The surface this binder covers is mostly loop, with a little helix and strand, and it mixes aromatic and methionine side chains with polar and charged ones. It belongs to a putative thioesterase from Donghicola.

Target: MGFTTARMTLIYHTPLTREDLRAQNVPDSWPFGIADRVHYGDLDTNSHVNNAVYLKWFENIRVQYFQAWDILKFQAGEPRVVLKSLAVEYHKEMFMNEDYVVAARTASFRNTSFRQEYAVYSGDLRVTGQAVIVMLQPDAPEKMALPDALKQRFIQVDGATAG

Starting design, an 84-residue minibinder: MKATVEKDEDGRISFVTLEFDNGFKLRQRFPENEEVTIDEDGAAVARNKDTGNSYRQFEDGDYFVTEQYDKDGNLYDKERLEIK

Predicted structure:
Amino acid sequence: MGFTTARMTLIYHTPLTREDLRAQNVPDSWPFGIADRVHYGDLDTNSHVNNAVYLKWFENIRVQYFQAWDILKFQAGEPRVVLKSLAVEYHKEMFMNEDYVVAARTASFRNTSFRQEYAVYSGDLRVTGQAVIVMLQPDAPEKMALPDALKQRFIQVDGATAG
Amino acid sequence: MKATVEKDEDGRISFVTLEFDNGFKLRQRFPENEEVTIDEDGAAVARNKDTGNSYRQFEDGDYFVTEQYDKDGNLYDKERLEIK
């Protein structure tokens, strides 16, 4: 008899363990993901998840990622992070009541910016996305260098490349 | 409200389509660990086989309603969303 873990309950709205990510068929290369379920309000008039809703899911995972990587602490005087660009590719439709995971990783970084990748899994890959994010000084329009500790974490945890 | 079902190759209900009184058809897909039935009132009822919790989804007038029950059958949450 092979070994099978007894943990069968999917936990929503909180960062998943690596074990839980694998149980949801999210590949090993994704270090961060949060589960949710398709809600009635996510649907368009054709009873599929509205294409624009995925951008909101990406925004939500991005904020959670920023907290987990200590990029945002919601404190006065902290650096600002702004979205410079976003691209999305829709692979398969999603329906009400599906469990899904939104996953995020930093793929590469420069001195003041980094490129994130996103994926939505619901048993299989449904949607992918990518964004360029720029760090700015507090209360000023000037760009800010990414902290060295953050760059190291991108490399060590996300497998990012310097570019 | 009318309910129609689609079953997978193992006979499990995998989709339910609820047709609201206004004619809108809401197609719902259910995770594999949920056992789905249609009750006497036409509501979709999904029971999570891992936890024993269940939820019940139906049209009530102008609202789409989801009721959630624990493994002992106690209602612990109810959401009402206006249908357009």
């Amino acid at each position: 008899m092979g070994f099978t873990t007894a943990r069968m309950t999917l936990i929503y709205h909180t960062p998943l363990t690596r074990e839980d990510l694998r149980a949801q068929n999210v590949p090993d290369s994704w270090p961060f993901g949060i589960a949710d379920r398709v809600h009635y309000g996510d649907l368009d008039t054709n009873s599929h998840v509205n294409n624009a809703v995925y951008l909101k899911w990406f925004e939500n995972i991005r904020v959670q990622y920023f907290q987990a990587w200590d990029i945002l602490k919601f404190q006065a005087g902290e650096p600002r992070v702004v979205l410079k660009s976003l691209a999305v590719e829709y692979h398969k439709e999603m329906f009400m009541n599906e469990d899904y995971v939104v996953a995020a990783r930093t793929a590469s970084f420069r001195n003041t910016s980094f490129r994130q990748e996103y994926a939505v899994y619901s048993g299989d890959l449904r949607v992918t996305g990518q964004a360029v994010i720029v760090m700015l000084q507090p209360d000023a329009p000037e760009k800010m260098a990414l902290p060295d500790a953050l760059k190291q974490r991108f490399i060590q945890v996300d497998g990012a490349t310097a570019g | 409200m009318k309910a129609t079902v689609e079953k997978d190759e193992d006979g499990r209900i995998s989709f339910v389509t609820l047709e609201f009184d206004n004619g809108f058809k809401l197609r719902q897909r259910f995770p594999e660990n949920e056992e789905v039935t249609i009750d006497e009132d036409g509501a979709a009822v999904a029971r999570n086989k891992d936890t024993g919790n269940s939820y019940r989804q139906f049209e009530d007038g102008d609202y789409f309603v989801t009721e959630q029950y624990d493994k002992d059958g106690n209602l612990y949450d109810k959401e009402r969303l206006e249908i357009k």

At the outset, the binder's third strand makes backbone hydrogen bonds to target Ser47 and Met96, while binder Phe20, Leu26, Phe64 and Leu81 gather around target Tyr40. All structures and effects described here come from computational prediction, not measurement. Substitutions are always in the binder, and each candidate is built on the running best and compared with it.

Q: What does p.Phe30Tyr, which adds a hydroxyl to a ring in the third strand, do?

A: It is predicted to weaken binding. Binder Phe30 rests against target Asn97, whereas the tyrosine candidate cannot be placed reliably on the target. The hydroxyl may be hard to accommodate there.

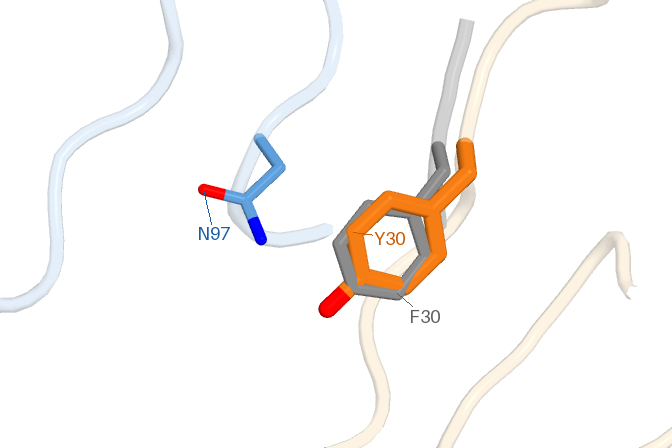
The p.Phe30Tyr substitution laid onto the earlier pose, with the old side chain gray, the new one orange and target Asn97 blue. Here and below, any dashes link polar atoms that lie close in one sampled model; a bond that most other predictions lack is treated as absent in the text.

Q: How do p.Phe15Tyr, p.Leu26Asn and p.Glu79Ile, in the second, third and eighth strands, fare together?

A: This candidate is expected to be a much weaker binder. Beforehand, binder Phe15 touches target Phe95, binder Leu26 lies against target Tyr40 and Met96, and binder Glu79 has no steady partner. Afterward, no dependable pose emerges. A polar asparagine in a hydrophobic patch is a plausible culprit, but the three effects cannot be separated.

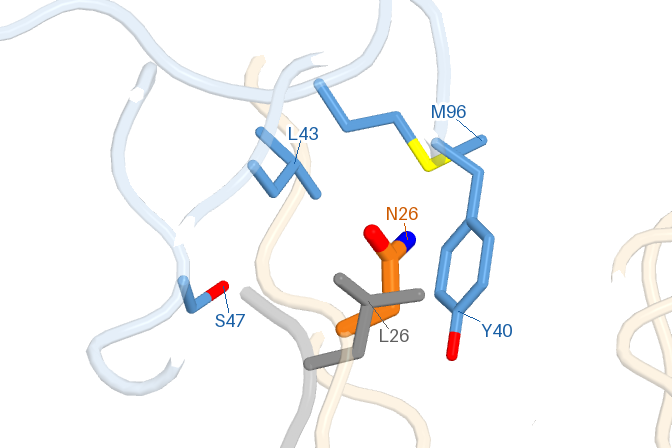
The p.Leu26Asn substitution laid onto the earlier pose, with target Tyr40, Leu43, Ser47 and Met96.

Q: What about p.Gln28Val, in the third strand?

A: It is predicted to be harmful. The glutamine lies against target Met96, and with valine the binder's placement becomes uncertain. Valine is more hydrophobic, but it is short and branches near the backbone, so it may lack the reach.

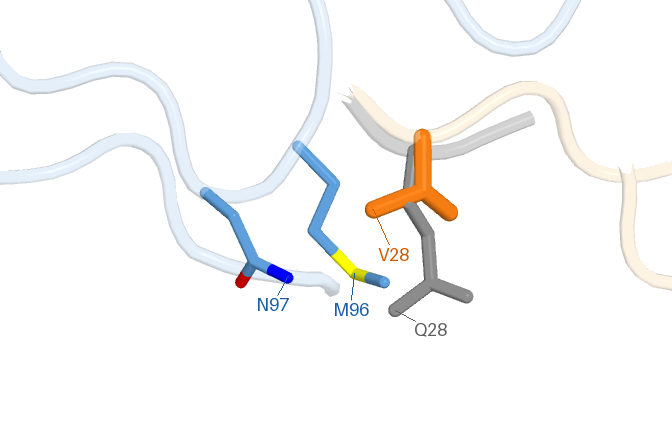
The p.Gln28Val substitution beside target Met96 and Asn97.

Q: What follows when p.Asp50Phe trades a charge for a ring in a binder loop?

A: Weaker binding is predicted. The aspartate contacts target Met8, which might seem a natural partner for phenylalanine, yet the candidate has no convincing pose. The contacts do not explain why.

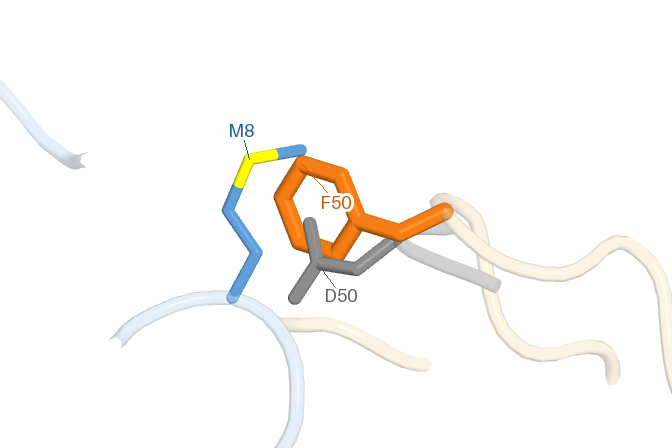
The p.Asp50Phe substitution beside target Met8.

Q: And p.Lys84Phe, at the binder's C terminus?

A: It is predicted to strengthen binding. The lysine only grazes target Thr45, while phenylalanine settles against target Tyr40, Asp44 and Thr45 and adds a backbone hydrogen bond to that tyrosine. A rigid ring probably covers this patch better than a mobile, charged chain. This candidate becomes the running best.

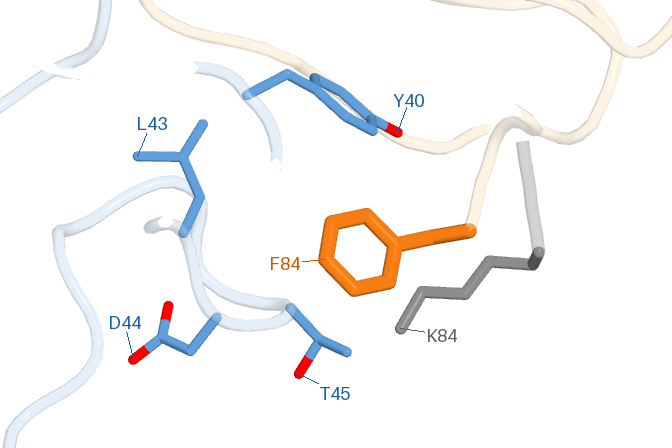
The p.Lys84Phe substitution with target Tyr40, Leu43, Asp44 and Thr45.

Q: How does the third strand take p.Gln28Trp?

A: The substitution is predicted to be very harmful. The glutamine's contact with target Met96 gives way to a complex with no settled arrangement. Tryptophan may be too bulky so close to where the two backbones meet.

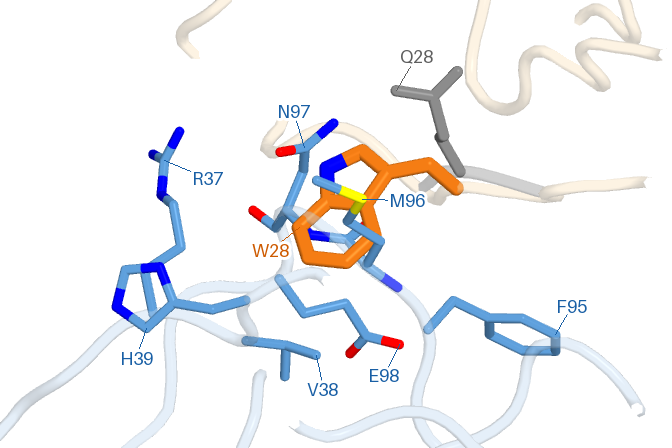
The p.Gln28Trp substitution laid onto the earlier pose, with target Arg37, His39 and Phe95 through Glu98.

Q: What comes of combining p.Phe15Tyr, p.Arg29Met and p.Tyr55Met, in the second, third and sixth strands?

A: The set is predicted to be harmless, with no real gain, but the pose changes. Binder residue 15 leaves target Phe95 to hydrogen-bond with target Glu89. Binder residue 29 loses its salt bridge to target Glu98 and pairs its backbone with target Val88 instead of Met96. Binder residue 55 moves from target Arg37 and Asn97 to target Asn51. Similar outcomes can thus conceal different interfaces. None of the three is kept.

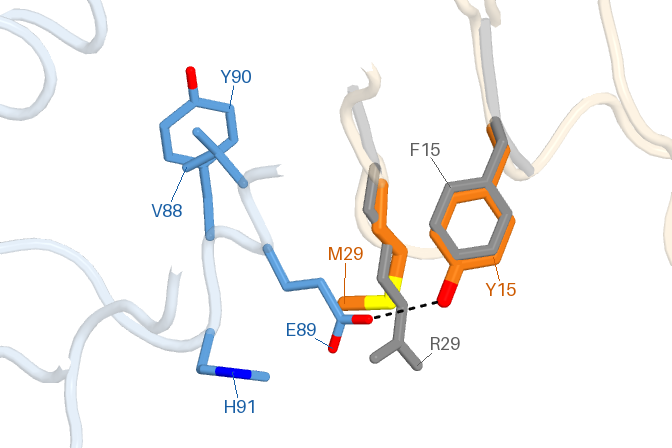
The p.Arg29Met and p.Phe15Tyr substitutions, with the old binder laid onto the new pose beside target Val88, Glu89, Tyr90 and His91.

Q: What about p.Leu26Val, p.Gln57His and p.Glu82Trp, in the third, sixth and eighth strands?

A: The candidate is expected to be a weaker binder. In the running best, Leu26 touches target Tyr40 and Met96, binder Gln57 hydrogen-bonds to target Asn97, and binder Glu82 just brushes target Tyr40. The new pose is unreliable. Shortening the leucine or disturbing the hydrogen bond could matter, though no substitution is tested alone.

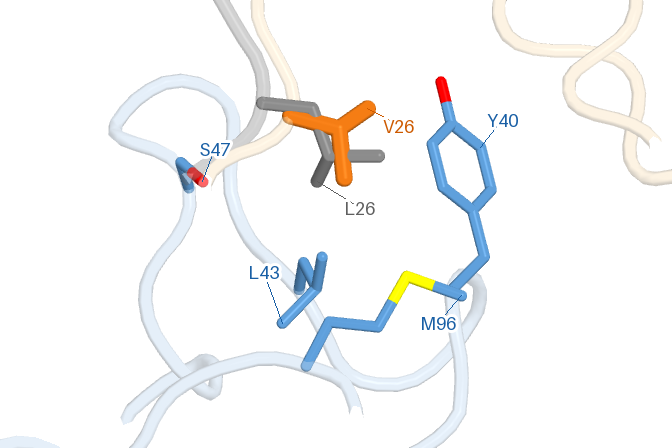
The p.Leu26Val substitution laid onto the earlier pose, with target Tyr40, Leu43, Ser47 and Met96.

Q: What happens when p.Phe84His changes the terminal ring?

A: It is predicted to weaken binding. Histidine holds none of phenylalanine's contacts with target Tyr40, Asp44 and Thr45 steadily. Its smaller, more polar ring may prefer water, and binder Phe84 stays.

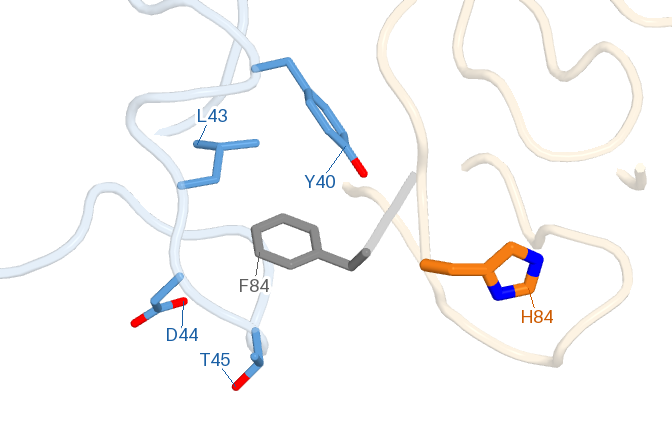
The p.Phe84His substitution with target Tyr40, Leu43, Asp44 and Thr45.

Q: How does p.Gln28Met fare in the third strand?

A: This candidate is expected to be a much stronger binder. Methionine lies against target Met96 just as glutamine does, while binder Thr51 loses touch with target Thr9. The likely advantage is a side chain with glutamine's reach and flexibility but no polar amide, longer than valine and slimmer than tryptophan. Met28 joins Phe84 in the running best.

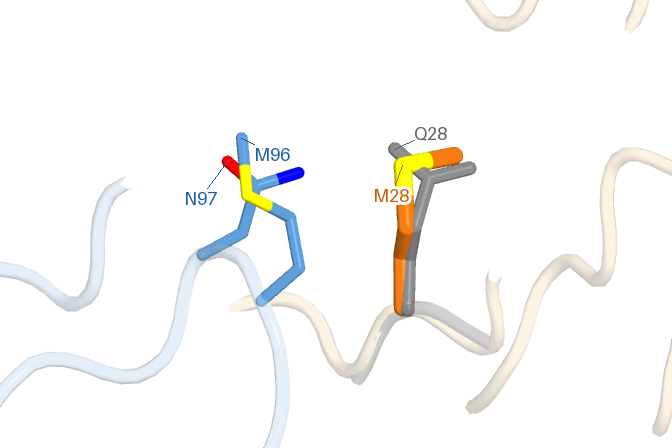
The p.Gln28Met substitution beside target Met96 and Asn97.

Q: What does p.Leu81Asp do by placing a charge in the eighth strand?

A: It is predicted to be harmless, leaving binding about the same. Aspartate still touches target Tyr40, although binder Asp50 parts from target Met8. The position may be exposed enough to keep a charge hydrated. The running best is unchanged.

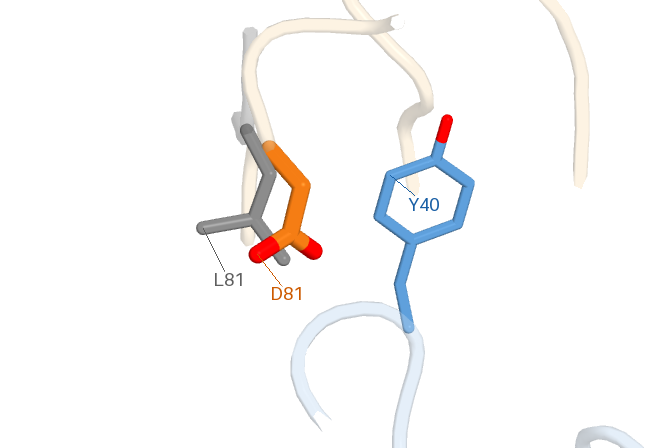
The p.Leu81Asp substitution beside target Tyr40.

Q: What if p.Leu81Asp comes with p.Pro31Ala, in the loop after the third strand, and p.Gln68Trp, in the seventh strand?

A: The combination is predicted to be helpful. Alanine gives up proline's contact with target Arg37, and binder Trp68 now lies against that arginine, where the glutamine had no steady partner. Aromatic rings generally suit arginine's flat, positive end. Binder Asp81 still touches target Tyr40, and binder Arg29 gains a backbone hydrogen bond to target Asn97. Binder Asp50 and Tyr55 stop resting on target Met8 and Asn97, respectively. All three substitutions are carried forward, though this candidate cannot divide the credit.

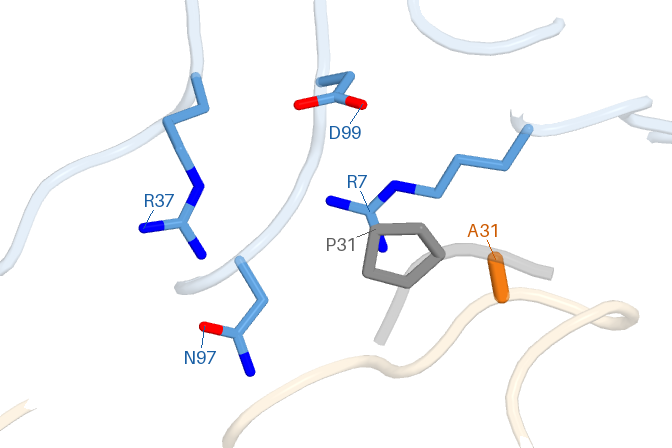
The p.Pro31Ala substitution with target Arg7, Arg37, Asn97 and Asp99.

Q: What does restoring the loop's proline with p.Ala31Pro do?

A: It is predicted to be harmful. Proline only skims target Asn97 and Asp99. Binder Tyr55 regains target Asn97, but binder Arg29 loses its backbone hydrogen bond to that residue, and binder Leu26 leaves target Met96. Alanine therefore contributes without any steady contact, perhaps by letting the neighboring strand settle, and it is retained.

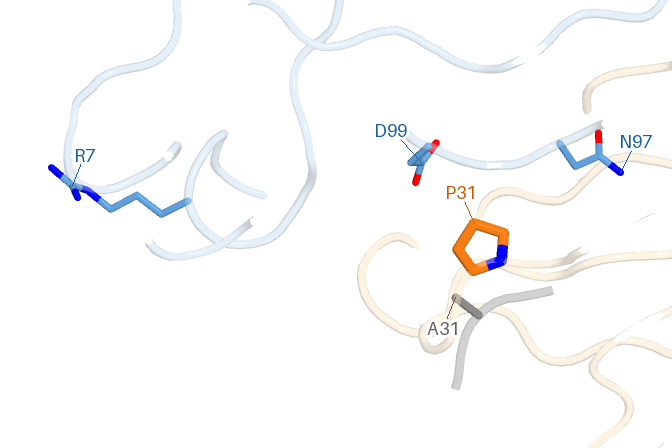
The p.Ala31Pro substitution with target Arg7, Asn97 and Asp99.

Q: What is the effect of p.Arg29Phe, in the third strand?

A: Predicted binding is essentially unchanged. Phenylalanine keeps the backbone hydrogen bonds to target Met96 and Asn97 and still touches target Glu98. The salt bridge to that glutamate disappears, but so does a like charge near target Arg126, and the two may offset each other. The running best keeps Arg29.

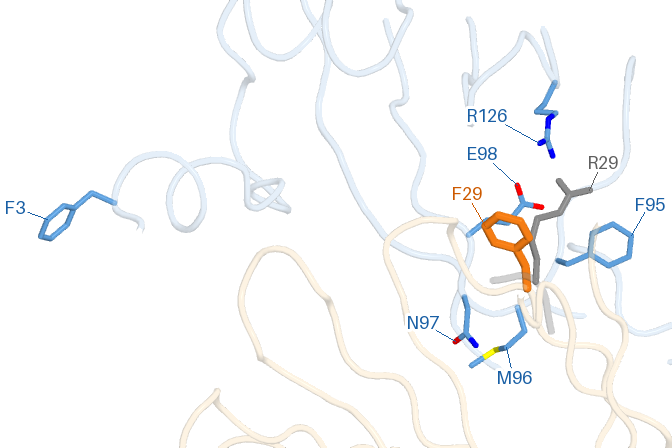
The p.Arg29Phe substitution with target Phe95 through Glu98 and Arg126.

Q: And p.Met28Thr, one residue earlier?

A: It is predicted to weaken binding greatly. Threonine touches target Asn97 as well as Met96, binder Tyr55 gains a hydrogen bond to target Asn97, and binder Ile83 reaches target Tyr40. These added contacts do not explain the loss. Like valine, threonine is short and branched, and it probably fits less snugly than methionine.

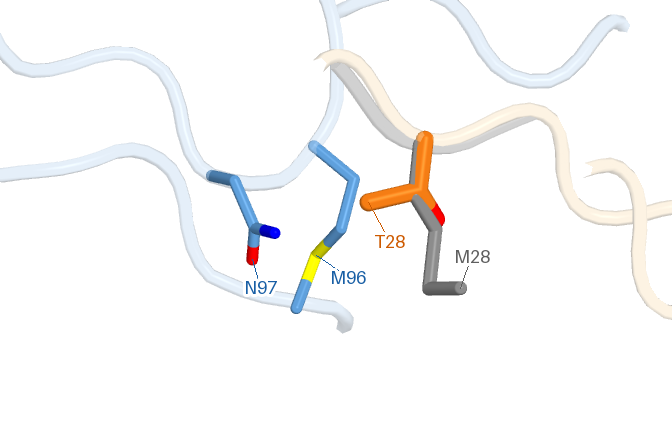
The p.Met28Thr substitution beside target Met96 and Asn97.

Q: How do p.Phe15His, p.Phe24Gly and p.Phe84Trp, in the second strand, third strand and terminus, fare together?

A: A much weaker binder is expected. Binder His15 lets go of target Phe95, and binder Gly24 loses target Tyr40, Thr45 and Ser47. Binder Trp84 keeps only its packing against target Tyr40. Binder Leu26 also leaves target Met96, and new contacts from binder Tyr55 and Glu79 do not compensate. Lost aromatic packing is a likely cause, though no single substitution can be blamed.

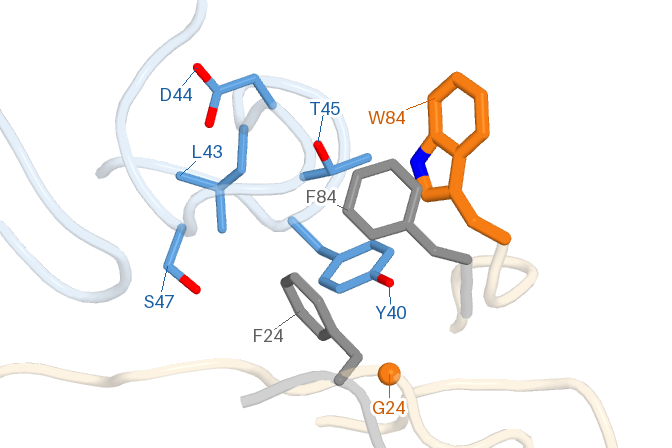
The p.Phe84Trp and p.Phe24Gly substitutions with target Tyr40, Leu43, Asp44, Thr45 and Ser47.

Q: What does p.Gln57Tyr do in the sixth strand?

A: It is predicted to be very harmful. Tyrosine hydrogen-bonds to target Asn97, as glutamine does, but binder Phe20 loses target Tyr40 while binder Phe84 picks up target Leu43. The larger, stiffer side chain may preserve the hydrogen bond at the expense of the surrounding fit.

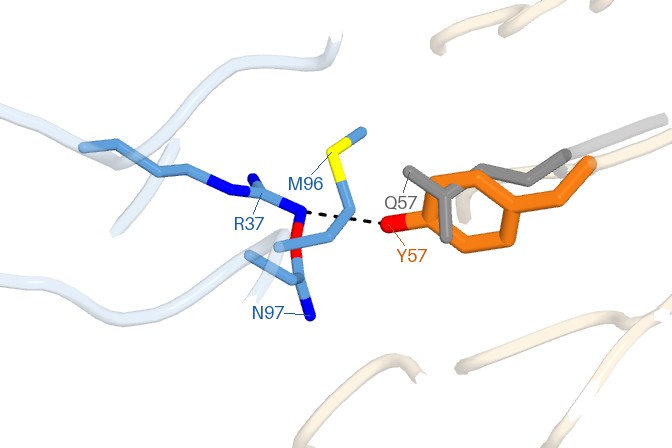
The p.Gln57Tyr substitution with target Arg37, Met96 and Asn97.

The best design overall carries p.Gln28Met, p.Pro31Ala, p.Gln68Trp, p.Leu81Asp and p.Lys84Phe. It is expected to be a much stronger binder than the starting design, and its interface is predicted with confidence.

Final design: MKATVEKDEDGRISFVTLEFDNGFKLRMRFAENEEVTIDEDGAAVARNKDTGNSYRQFEDGDYFVTEWYDKDGNLYDKERDEIF

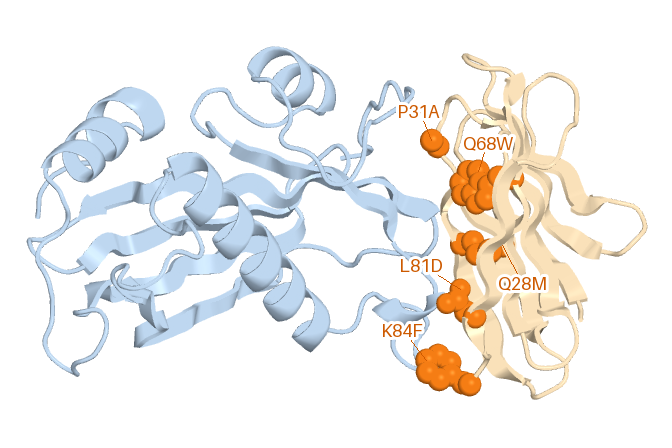
The whole final complex, with the target pale blue, the binder pale orange and the side chains that differ from the start as orange spheres.

The predictions favor a binder that surrounds target Tyr40 and Met96 with hydrophobic side chains, here Phe20, Phe24, Leu26, Met28, Phe64 and Phe84. The clearest preferences are for a flexible, unbranched, nonpolar side chain at binder position 28, phenylalanine over lysine or histidine at 84, and alanine over proline at 31. Backbone hydrogen bonds from binder positions 27 and 29 tie the third strand to target Ser47, Met96 and Asn97, and binder Gln57 offers that asparagine a slender polar partner. Binder Phe15 and Trp68 cover target Phe95 and Arg37, though their separate contributions are untested.

Binder position 29 tolerates phenylalanine, and 81 tolerates aspartate. The predictions disfavor short, branched or very bulky side chains at binder position 28, tyrosine at 30 or 57, phenylalanine at 50, and combinations that shrink the hydrophobic side chains at 24 or 26 or make them polar.